The target is a peptidase C51 domain-containing protein from Methylacidiphilum, and the sequence used here may represent only one domain of it. The site of interest is a patch of helix, strand and loop that presents both aromatic and charged side chains to the binder, an antibody Fv.

Target sequence: MGKKSFYNILLFLFLSYNVSMNEGSYPSITALHGEALLPSFDDLYLKSSGGNKKNETLSSRIYLITLNSVGMDTGSFPGGGIYSSAAAVSKILSQALEIPLKIPYIADLYDWLKAHAILIKKPSELISGDIIISPSSRDVQGHVGIIGERISERPDFAIYSNSLDSCLFLKNWTLSRWREYFEKDLKLNVYYFRLLKPLPQSTSNGS

Starting design: VH: QVQLVQSGAEVKKPGASVKVSCKAFGYTFTNYDIHWVRQAPGQGLEWVGWIDPYSGNTNYAQKFQGRVTMTRDTSISTAYMELSRLRSDDTAVYYCARAHPLGKGLNIWGQGTMVTVSS VL: DIQMTQSPSSVSASVGDRVTIACRASESIRRALNWYQQRPGKAPQLLIYAASFRASGVPSRFSGSGSGTDFTLTINSLQPEDFATYYCQQTKNGTSTFGGGTKLEIK

Backbone model:
């Protein structure tokens, strides 16, 4: 695959479509519309431990790493911070899974998720740490993010993703806003994926 | 069609207050921030502030702190801006505009409301 | 508050010319800069967001560039409808400031 050639084509399509991204300096709450939707990573982790560390699910681990990644500078990532949503998410997944995972393109990350994650069909079944993705079409740039906390008064979720105007990973969407923009306005599909923690492999267990 | 429709022109005396409305059509009102921007005759654009219609949270330019109040009524998809203790230099066209969810660019604008403050 | 200095305040040009308009922020705003066109008697219209992305329906002769503190809007091959006033806007940290505007007039 000619990555440089494919990247140039993707850059052209992205620029001609004019996909907008929110920009702000994180970790400041004011960089995200001034809304205080910030659970403390340390507070969540400590509360869940109860004096001993609780067992964590992969989804909760992805979510906690996501919260700790807010403000991550994506300017040196593949896509130059502008087109770095897949690179940012795959870095978070790499940390959560403890494997080397570098997937710089949305289409490749979508294929990877189809192969390794469970498709969640109903938004009512989403949990923090699920992956939301709208794959690119021919002329329309897609996006990928991490489902965060439920917004308690509505059937909605915070979403964390790369912001091309700041080149930072931020809390910059809700599920309702994502679906209205990417699905309704841009006519892209929206998929939800859940990674399950791999069980330790039992080598040579012939039984 | 996505659009913002504002209330009509107002003439006020110094010291009074004005409340301008901005009704949203064709989209989910609570999904997008509403900004207010004014323009005095022959002058440039001046940002007044924004409101998040979902939470009701606001952020105002420092110049307007203590004089501006932004509210909304989600049942009728309408945002409001109230400016108090009016002065003659508050004479301007006041616009509401919807922020784009990805980049905060103001991609949908109301038609503007002329507020004239004269003694 | 972040101040936005826009230059020049006006420019005269002919159809077919290339025009460049500058905007400078008092501190780094990374790419949180938008450009607007305002024709006389009309509301502003978004041209460019996040420094370099064209809004829907904006002709390719409009381009934006820059990051940090220094930004430009370039109009290649001016058309009659491009004679208007242009504004930059910063959106860093949940606040906003407009530049003073640049009036583009027919020569």
């Amino acid at each position: 695959m000619g990555k440089k050639s494919f990247y140039n084509i993707l850059l052209f399509l992205f620029l001609s479509y004019n996909v907008s991204m929110n920009e702000g300096s994180y970790p400041s709450i004011t960089a995200l519309h001034g809304e205080a939707l910030l659970p403390s990573f340390d507070d969540l982790y400590l509360k869940s431990s109860g004096g001993n560390k609780k067992n964590e699910t992969l989804s909760s681990r992805i979510y906690l790493i996501t919260l700790n990644s807010v403000g991550m500078d994506t300017g040196s990532f593949p896509g130059g911070g502008i087109y770095s949503s897949a690179a940012a998410v795959s870095k978070i997944l790499s940390q959560a899974l403890e494997i080397p995972l570098k997937i710089p393109y949305i289409a490749d990350l979508y294929d990877w998720l189809k192969a390794h994650a469970i498709l969640i069909k109903k938004p009512s079944e989403l949990i923090s740490g699920d992956i939301i993705i709208s794959p690119s079409s021919r002329d329309v740039q897609g996006h990928v993010g991490i489902i965060g906390e439920r917004i308690s008064e509505r059937p909605d979720f915070a979403i964390y993703s790369n912001s091309l105007d700041s080149c930072l990973f931020l809390k910059n969407w809700t599920l309702s806003r994502w679906r209205e923009y990417f699905e309704k306005d841009l006519k892209l599909n929206v998929y939800y994926f859940r990674l399950l923690k791999p069980l330790p492999q039992s080598t040579s267990n012939g039984s | 069609q996505v659009q913002l429709v504002q209330s009509g022109a107002e003439v006020k005396k110094p010291g009074a207050s004005v409340k301008v409305s901005c009704k949203a059509f064709g989209y989910t009102f609570t999904n997008y921030d509403i900004h207010w921007v004014r323009q005095a005759p022959g002058q440039g654009l001046e940002w007044v502030g924004w409101i998040d219609p979902y939470s009701g949270n606001t952020n105002y330019a420092q110049k307007f702190q203590g004089r501006v109040t932004m509210t909304r009524d989600t049942s009728i998809s309408t945002a409001y801006m109230e400016l108090s203790r009016l002065r003659s230099d508050d004479t301007a066209v006041y616009y509401c505009a919807r922020a784009h969810p990805l980049g905060k660019g103001l991609n949908i604008w109301g038609q503007g409301t002329m507020v004239t403050v004269s003694s | 508050d972040i101040q936005m200095t826009q230059s020049p305040s006006s420019v005269s040009a002919s159809v077919g010319d290339r025009v460049t308009i500058a905007c400078r922020a008092s501190e780094s705003i990374r790419r949180a800069l938008n450009w607007y066109q305002q024709r006389p008697g009309k509301a502003p219209q978004l041209l460019i967001y996040a420094a370099s992305f064209r809004a829907s329906g904006v002709p390719s002769r409009f381009s934006g560039s820059g990051s940090g503190t220094d930004f430009t809007l370039t109009i290649n091959s001016l058309q009659p409808e491009d004679f208007a006033t242009y504004y930059c806007q910063q959106t860093k940290n949940g606040t906003s400031t407009f530049g003073g505007g640049t009036k583009l007039e027919i020569k």

Structures and binding changes alike are computed for each variant's interface, not measured. Numbering runs sequentially along each chain and follows no antibody scheme. Binder residues carry the label VH or VL, and unlabelled residues belong to the target. Each step applies one or more swaps to the working design, meaning the best design found so far.

In the starting complex, VH Thr28, VH Asn31 and VH Tyr32 of CDR-H1 lie along the target helix bearing Ser176, Arg177 and Glu180. CDR-H2 reaches Ile151 and Arg154, while CDR-H3 rests against Trp173 and Tyr181. The VL loops cover Asp73, Ile82 and the stretch from Leu164 to Cys167.

The likely effect of the first swap, VH His100Gln, is that binding gets much weaker. The histidine sits in CDR-H3 against the ring of Tyr181. The variant cannot be placed reliably on the target, so there are no new contacts to explain the loss, and the starting sequence remains the working design.

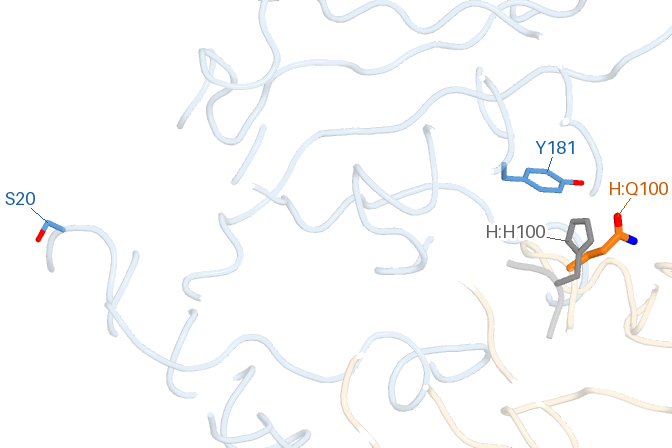
VH His100Gln is shown with target Ser20 and Tyr181, the old side chain in gray, the new one in orange and the target's residues in blue. Only one of the repeated predictions is pictured each time, with dashes for its possible hydrogen bonds; the text follows the consensus of the predictions, so the two can differ.

If VL Ala50Lys is applied, binding is predicted to fall sharply. This CDR-L2 alanine lies against Asp165, with which a lysine could in principle pair, but no dependable binding geometry emerges. One possible reading is that the position has too little room for a long side chain, whatever its charge. The alanine stays.

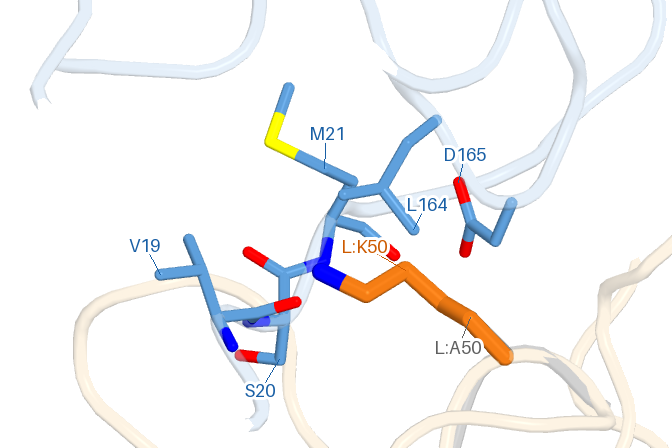
VL Ala50Lys, laid onto the earlier design's pose, is shown with target Val19, Ser20, Met21, Leu164 and Asp165.

Against the target, the variant combining VH Leu102Ile with VL Arg31Ile/Ala55Trp is expected to perform far worse than the working design. Beforehand, VH Leu102 touches Trp173 and Tyr181, VL Arg31 lies against Ile82, Asp165 and Cys167, and VL Ala55 has no lasting contact. Afterwards the position of the Fv is uncertain. The loss cannot be assigned to any one swap, and all are dropped.

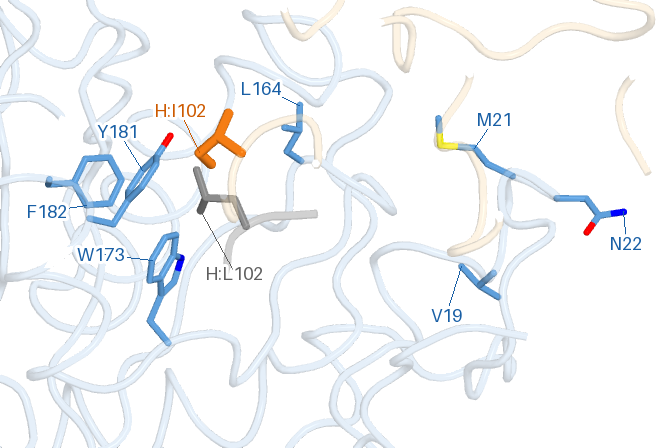
VH Leu102Ile is shown among target residues that include Leu164, Trp173, Tyr181 and Phe182.

Assuming the binder acquires VH Tyr54Asp/Ser55Asp/Leu102His, the modelled complex becomes more stable. In CDR-H2, VH Tyr54 leans on Ile151 and Arg154, whereas the aspartate replacing it forms a salt bridge with Arg154. VH position 55 makes no steady contact in either form. In CDR-H3, VH His102 keeps the leucine's partners, Trp173 and Tyr181, and also reaches His143, Leu164 and Phe182, suggesting that a flat, polar ring suits this largely aromatic pocket.

The Fv also shifts on the target, gaining hydrogen bonds from the VH Thr30 backbone to Arg177 and from VH Tyr32 to Asp185. Charge pairing and pocket filling are both plausible causes of the gain, but this step cannot separate them. All three swaps enter the working design.

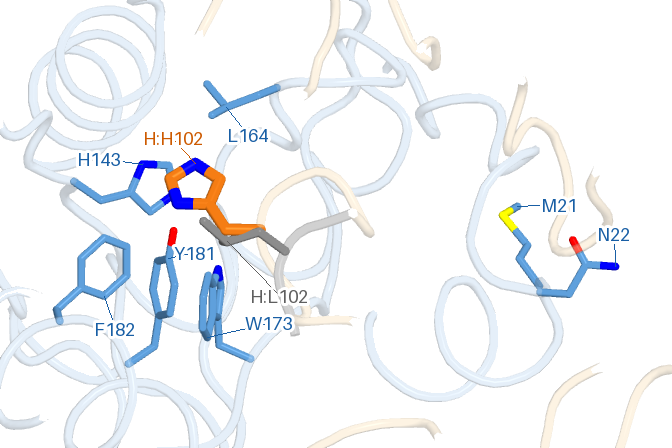
VH Leu102His is shown with target residues including His143, Leu164, Trp173, Tyr181 and Phe182.

For VH His100Gln/His102Leu together with VL Asn93Ser, the prediction is reduced binding. The restored VH Leu102 meets only Asn172 and Trp173, giving up most of the pocket, and VH Gln100 merely grazes Tyr181, on which the histidine had rested. VL position 93 stays clear of the target, while a salt bridge between VH Lys104 and Asp165 disappears. Poorer packing by CDR-H3 is a reasonable inference, and none of the swaps is kept.

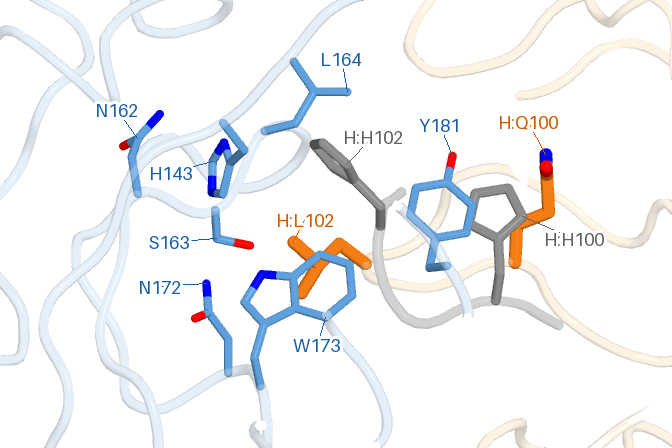
VH His100Gln/His102Leu is shown with target residues including His143, Leu164, Asn172, Trp173 and Tyr181.

The expected effect of VH Asn31Ile is much weaker binding. The asparagine hydrogen-bonds to Ser176 and Glu180 on the target helix. Isoleucine still fits against that helix and makes a backbone hydrogen bond to Arg177, but its hydrocarbon side chain cannot replace the bonds of the amide, and the VH Thr30 backbone loses its link to Arg177. Filling the space seems insufficient on so polar a surface, and the asparagine is retained.

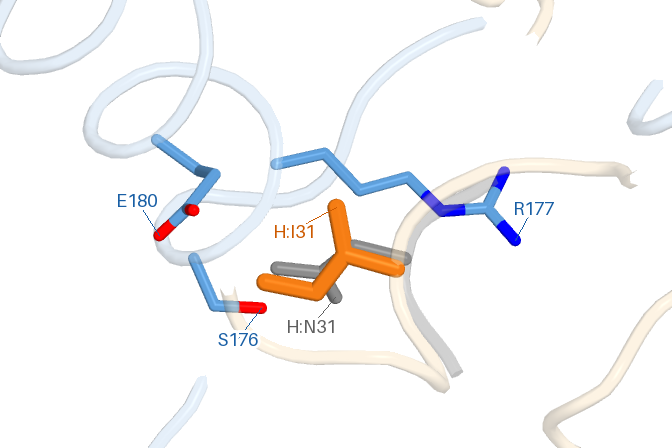
VH Asn31Ile is shown beside target Ser176, Arg177 and Glu180.

If VH Tyr32Phe and VL Asn93Asp are introduced together, predicted binding goes up. The phenylalanine keeps the ring contact with Glu180 but lacks the hydroxyl that bonded to Asp185, and VL position 93, in CDR-L3, has no regular partner before or after. The VH Thr30 bond to Arg177 and the packing of VL Arg30 against Ser166 are lost too. The contacts therefore do not explain the gain, and neither swap can be credited alone. Both are carried forward.

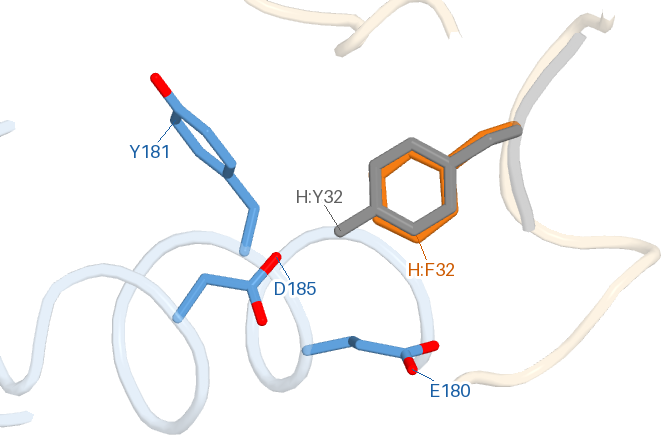
VH Tyr32Phe is shown with target Glu180, Tyr181 and Asp185.

The VH Asn57Glu variant is computed to perform about on par with the working design. Neither side chain at this CDR-H2 position engages the target consistently, so the added charge presumably finds nothing to pair with. The swap is not adopted.

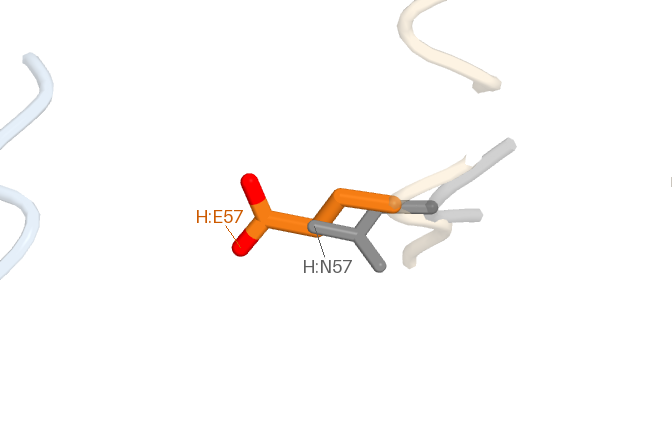
VH Asn57Glu is shown with no target residue close enough to be drawn.

Should the working design now acquire VH His100Gln, the complex is predicted to be more stable. Where histidine only lies against Tyr181, glutamine both touches it and hydrogen-bonds to it, and neighbouring VH Pro101 gains contact with the same ring. This swap fares badly in the starting design and is part of an unfavorable combination in the fifth step, both times with leucine at VH position 102. Its value thus appears to depend on its surroundings, perhaps on how VH His102 seats the loop, although other residues differ as well. VH Gln100 joins the working design.

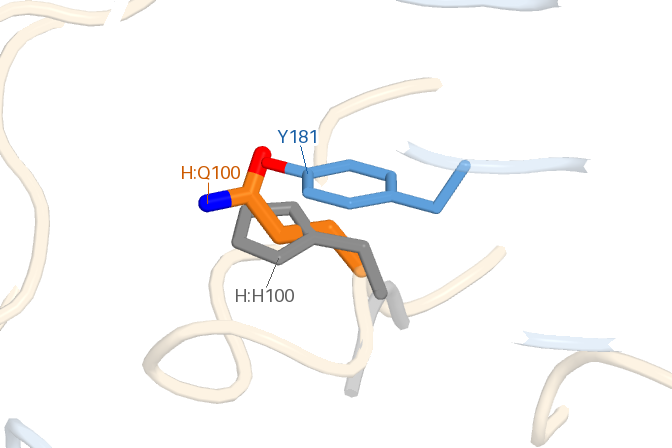
VH His100Gln is shown next to target Tyr181.

With VH Phe32Tyr/Asp54Glu/His102Gln, the predicted result is a loss of binding. VH Tyr32 regains its hydrogen bond to Asp185 but lacks the phenylalanine's contact with Tyr181, while VH Glu54 preserves the aspartate's salt bridges to Arg154 and Arg177. VH Gln102 hydrogen-bonds to Ser163 and Asn172 and keeps only Trp173 of the histidine's partners. The Fv moves, and the VH Asn31 backbone lets go of Arg177. The new polar bonds seem not to repay the lost packing, and the swaps are set aside.

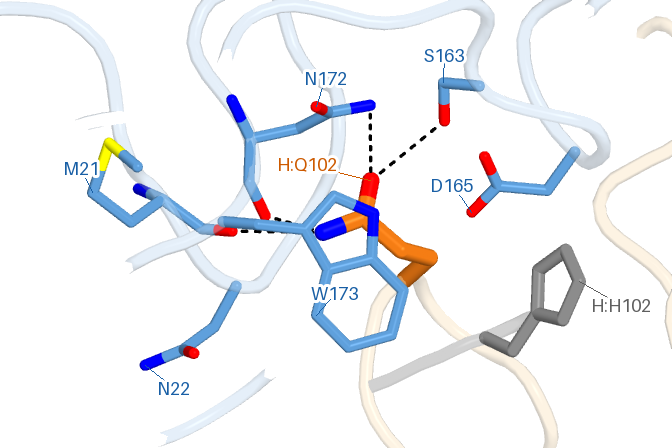
VH His102Gln, with the old binder laid onto the new pose, is shown with target residues including Ser163, Asp165, Asn172 and Trp173.

The modelled effect of VH Phe32Tyr/Asp55Ser/His102Gln is that binding gets weaker. VH Tyr32 again exchanges Tyr181 for Asp185, VH Gln102 again leaves most of the pocket for Asn172, and VH position 55 remains without a partner. As the Fv shifts, it loses the VH Asn31 backbone bond to Arg177, the VH Gln100 bond to Tyr181 and the packing of VL Ala32 against Asp165. Suspicion falls on the two swaps shared with the previous step, though neither is isolated. The working design is unchanged.

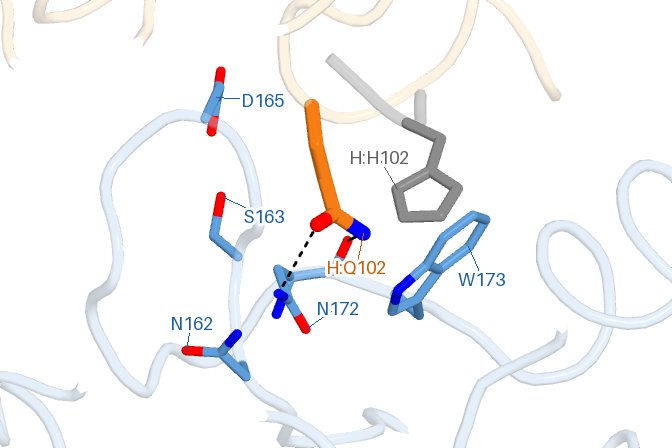
VH His102Gln is shown with target Asn162, Ser163, Asp165, Asn172 and Trp173, the old binder being laid onto the new pose.

If VH Tyr27Arg and VL Ala32Gly are applied, binding is expected to drop steeply. VH Tyr27 only brushes Glu180 and Lys184, whereas the arginine forms salt bridges with Glu180 and Asp185. VL Gly32 keeps the backbone hydrogen bond to Asp165 but loses the alanine's packing there. Although VL Phe53 gains Tyr83, VH Arg98 loses its salt bridge to Asp185, VH Asn31 its hydrogen bond to Ser176, and VH Phe32 its contact with Tyr181. The new arginine may compete with an existing charge pair, or the glycine may loosen CDR-L1. Neither is kept.

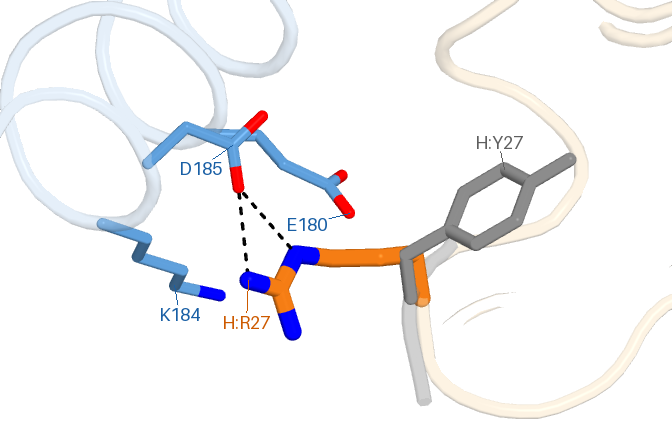
VH Tyr27Arg is shown with target Glu180, Lys184 and Asp185.

Against the target, the VH Pro101Thr variant is predicted to perform worse than the working design. Proline touches both Trp173 and Tyr181, while threonine reaches only Trp173. The proline ring probably offers a better surface to the aromatic pair and may also hold CDR-H3 in shape. It remains in place.

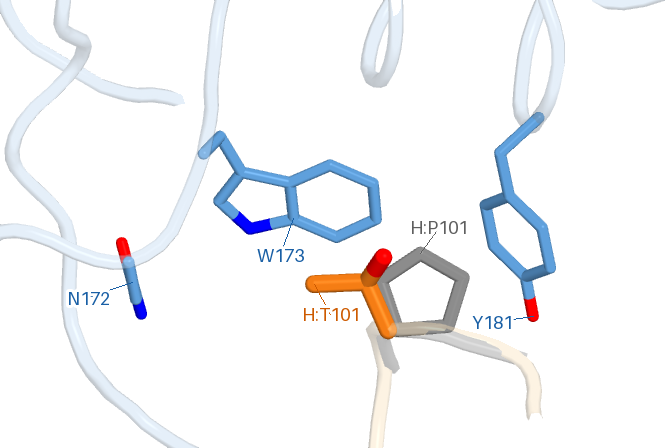
VH Pro101Thr is shown with target Asn172, Trp173 and Tyr181.

Assuming the binder takes on VH Thr30Ala, the computed complex is about as stable as before. The threonine has only a glancing contact with Arg177, and the alanine bonds to that residue through its backbone. The side chain seems to contribute little, and the working design keeps its threonine.

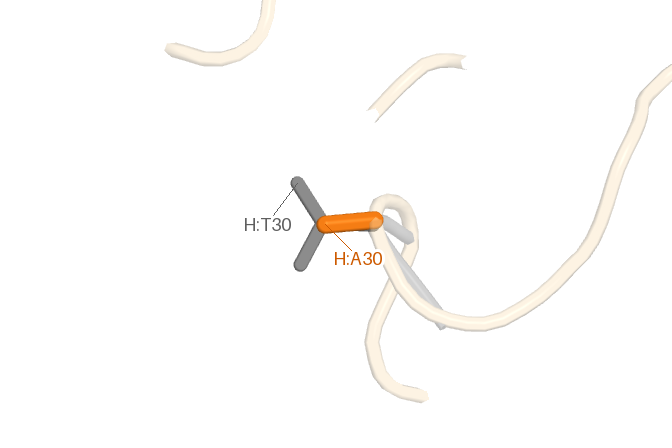
VH Thr30Ala is shown alone, as no target residue is near enough to be drawn.

For VH Thr28Ala, the prediction is essentially no change in binding. Threonine hydrogen-bonds to Glu180 through both side chain and backbone, and alanine retains the backbone bond. The hydroxyl appears dispensable, perhaps because water can readily take its place. This swap is not carried forward.

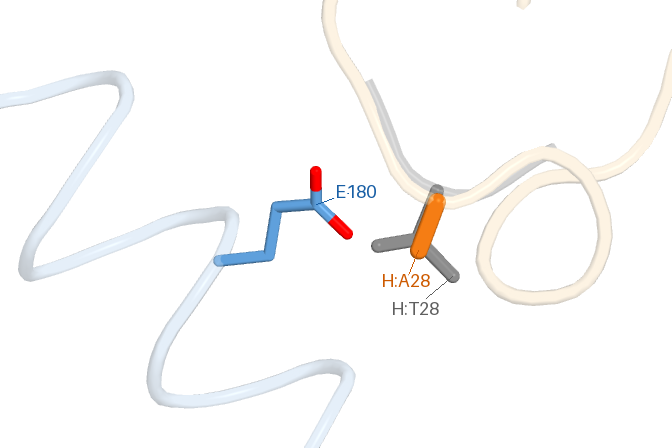
VH Thr28Ala is shown beside target Glu180.

The predicted effect of VH Thr30Tyr/Pro101Ser is weaker binding. VH Tyr30 trades the threonine's faint touch on Arg177 for packing against Arg154, while VH Ser101 keeps Trp173 but loses Tyr181. Elsewhere VL Phe53 gains Tyr83, VH Phe32 parts from Tyr181, and the salt bridge from VH Asp52 to Arg177 breaks. The resemblance to VH Pro101Thr points to removal of the proline, though the tyrosine may contribute. Both swaps are dropped.

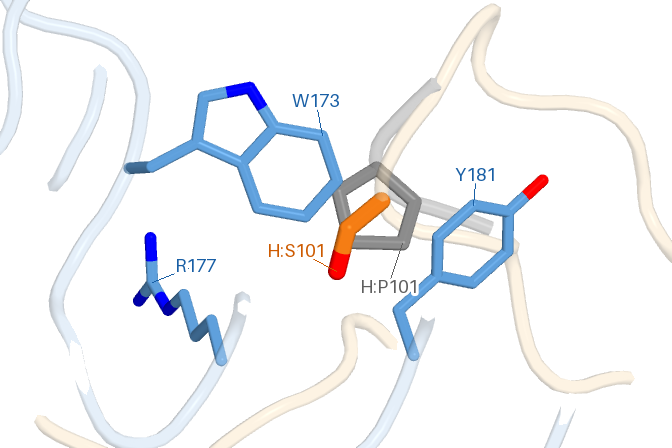
VH Pro101Ser is shown with target Trp173, Arg177 and Tyr181.

The best design overall is the one reached at the ninth step, carrying VH Tyr32Phe/Tyr54Asp/Ser55Asp/His100Gln/Leu102His and VL Asn93Asp. It is predicted to bind far better than the starting design, and its interface is modelled with confidence.

Final design: VH: QVQLVQSGAEVKKPGASVKVSCKAFGYTFTNFDIHWVRQAPGQGLEWVGWIDPDDGNTNYAQKFQGRVTMTRDTSISTAYMELSRLRSDDTAVYYCARAQPHGKGLNIWGQGTMVTVSS VL: DIQMTQSPSSVSASVGDRVTIACRASESIRRALNWYQQRPGKAPQLLIYAASFRASGVPSRFSGSGSGTDFTLTINSLQPEDFATYYCQQTKDGTSTFGGGTKLEIK

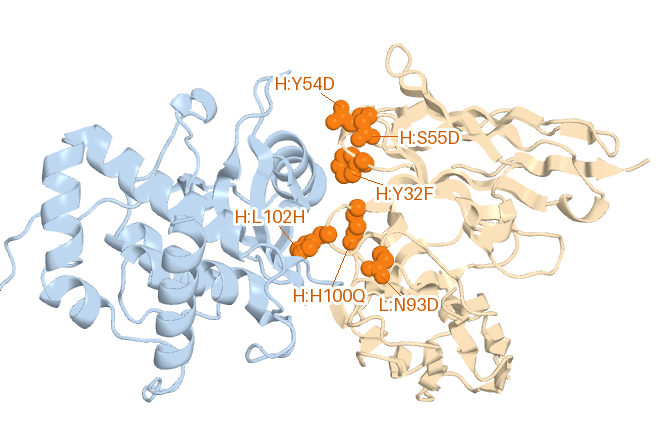
The whole final complex is shown with the target in pale blue, the binder in pale orange and the side chains that differ from the start as orange spheres.

Taken together, the predictions favor a binder whose CDR-H3 fits closely around Trp173 and Tyr181. That means proline at VH 101, a histidine at VH 102 that reaches on to His143, Leu164 and Phe182, and, in this setting, a glutamine at VH 100 that hydrogen-bonds to Tyr181. Along the target helix they favor a hydrogen-bonding amide at VH 31 and, less certainly, phenylalanine at VH 32. Complementary charges surround this core, with VH Asp52 and VH Asp54 facing the Arg154 and Arg177 patch, VH Arg98 facing Asp185 and VL Arg30 facing Asp73, although no step isolates their contributions. VL Arg31 and VL Ala32 hold the backbone of Asp165, and VL Ala50 and VL Phe53 cover Leu164.

The swaps tried singly at VH 28, VH 30 and VH 57 make little predicted difference. The predictions argue against a hydrophobic replacement at VH 31, a long charged side chain at VL 50, small polar substitutes for VH Pro101, and combinations that draw VH 102 out of its pocket. They also give no reward for new salt bridges or hydrogen bonds that come at the cost of the packing around Tyr181.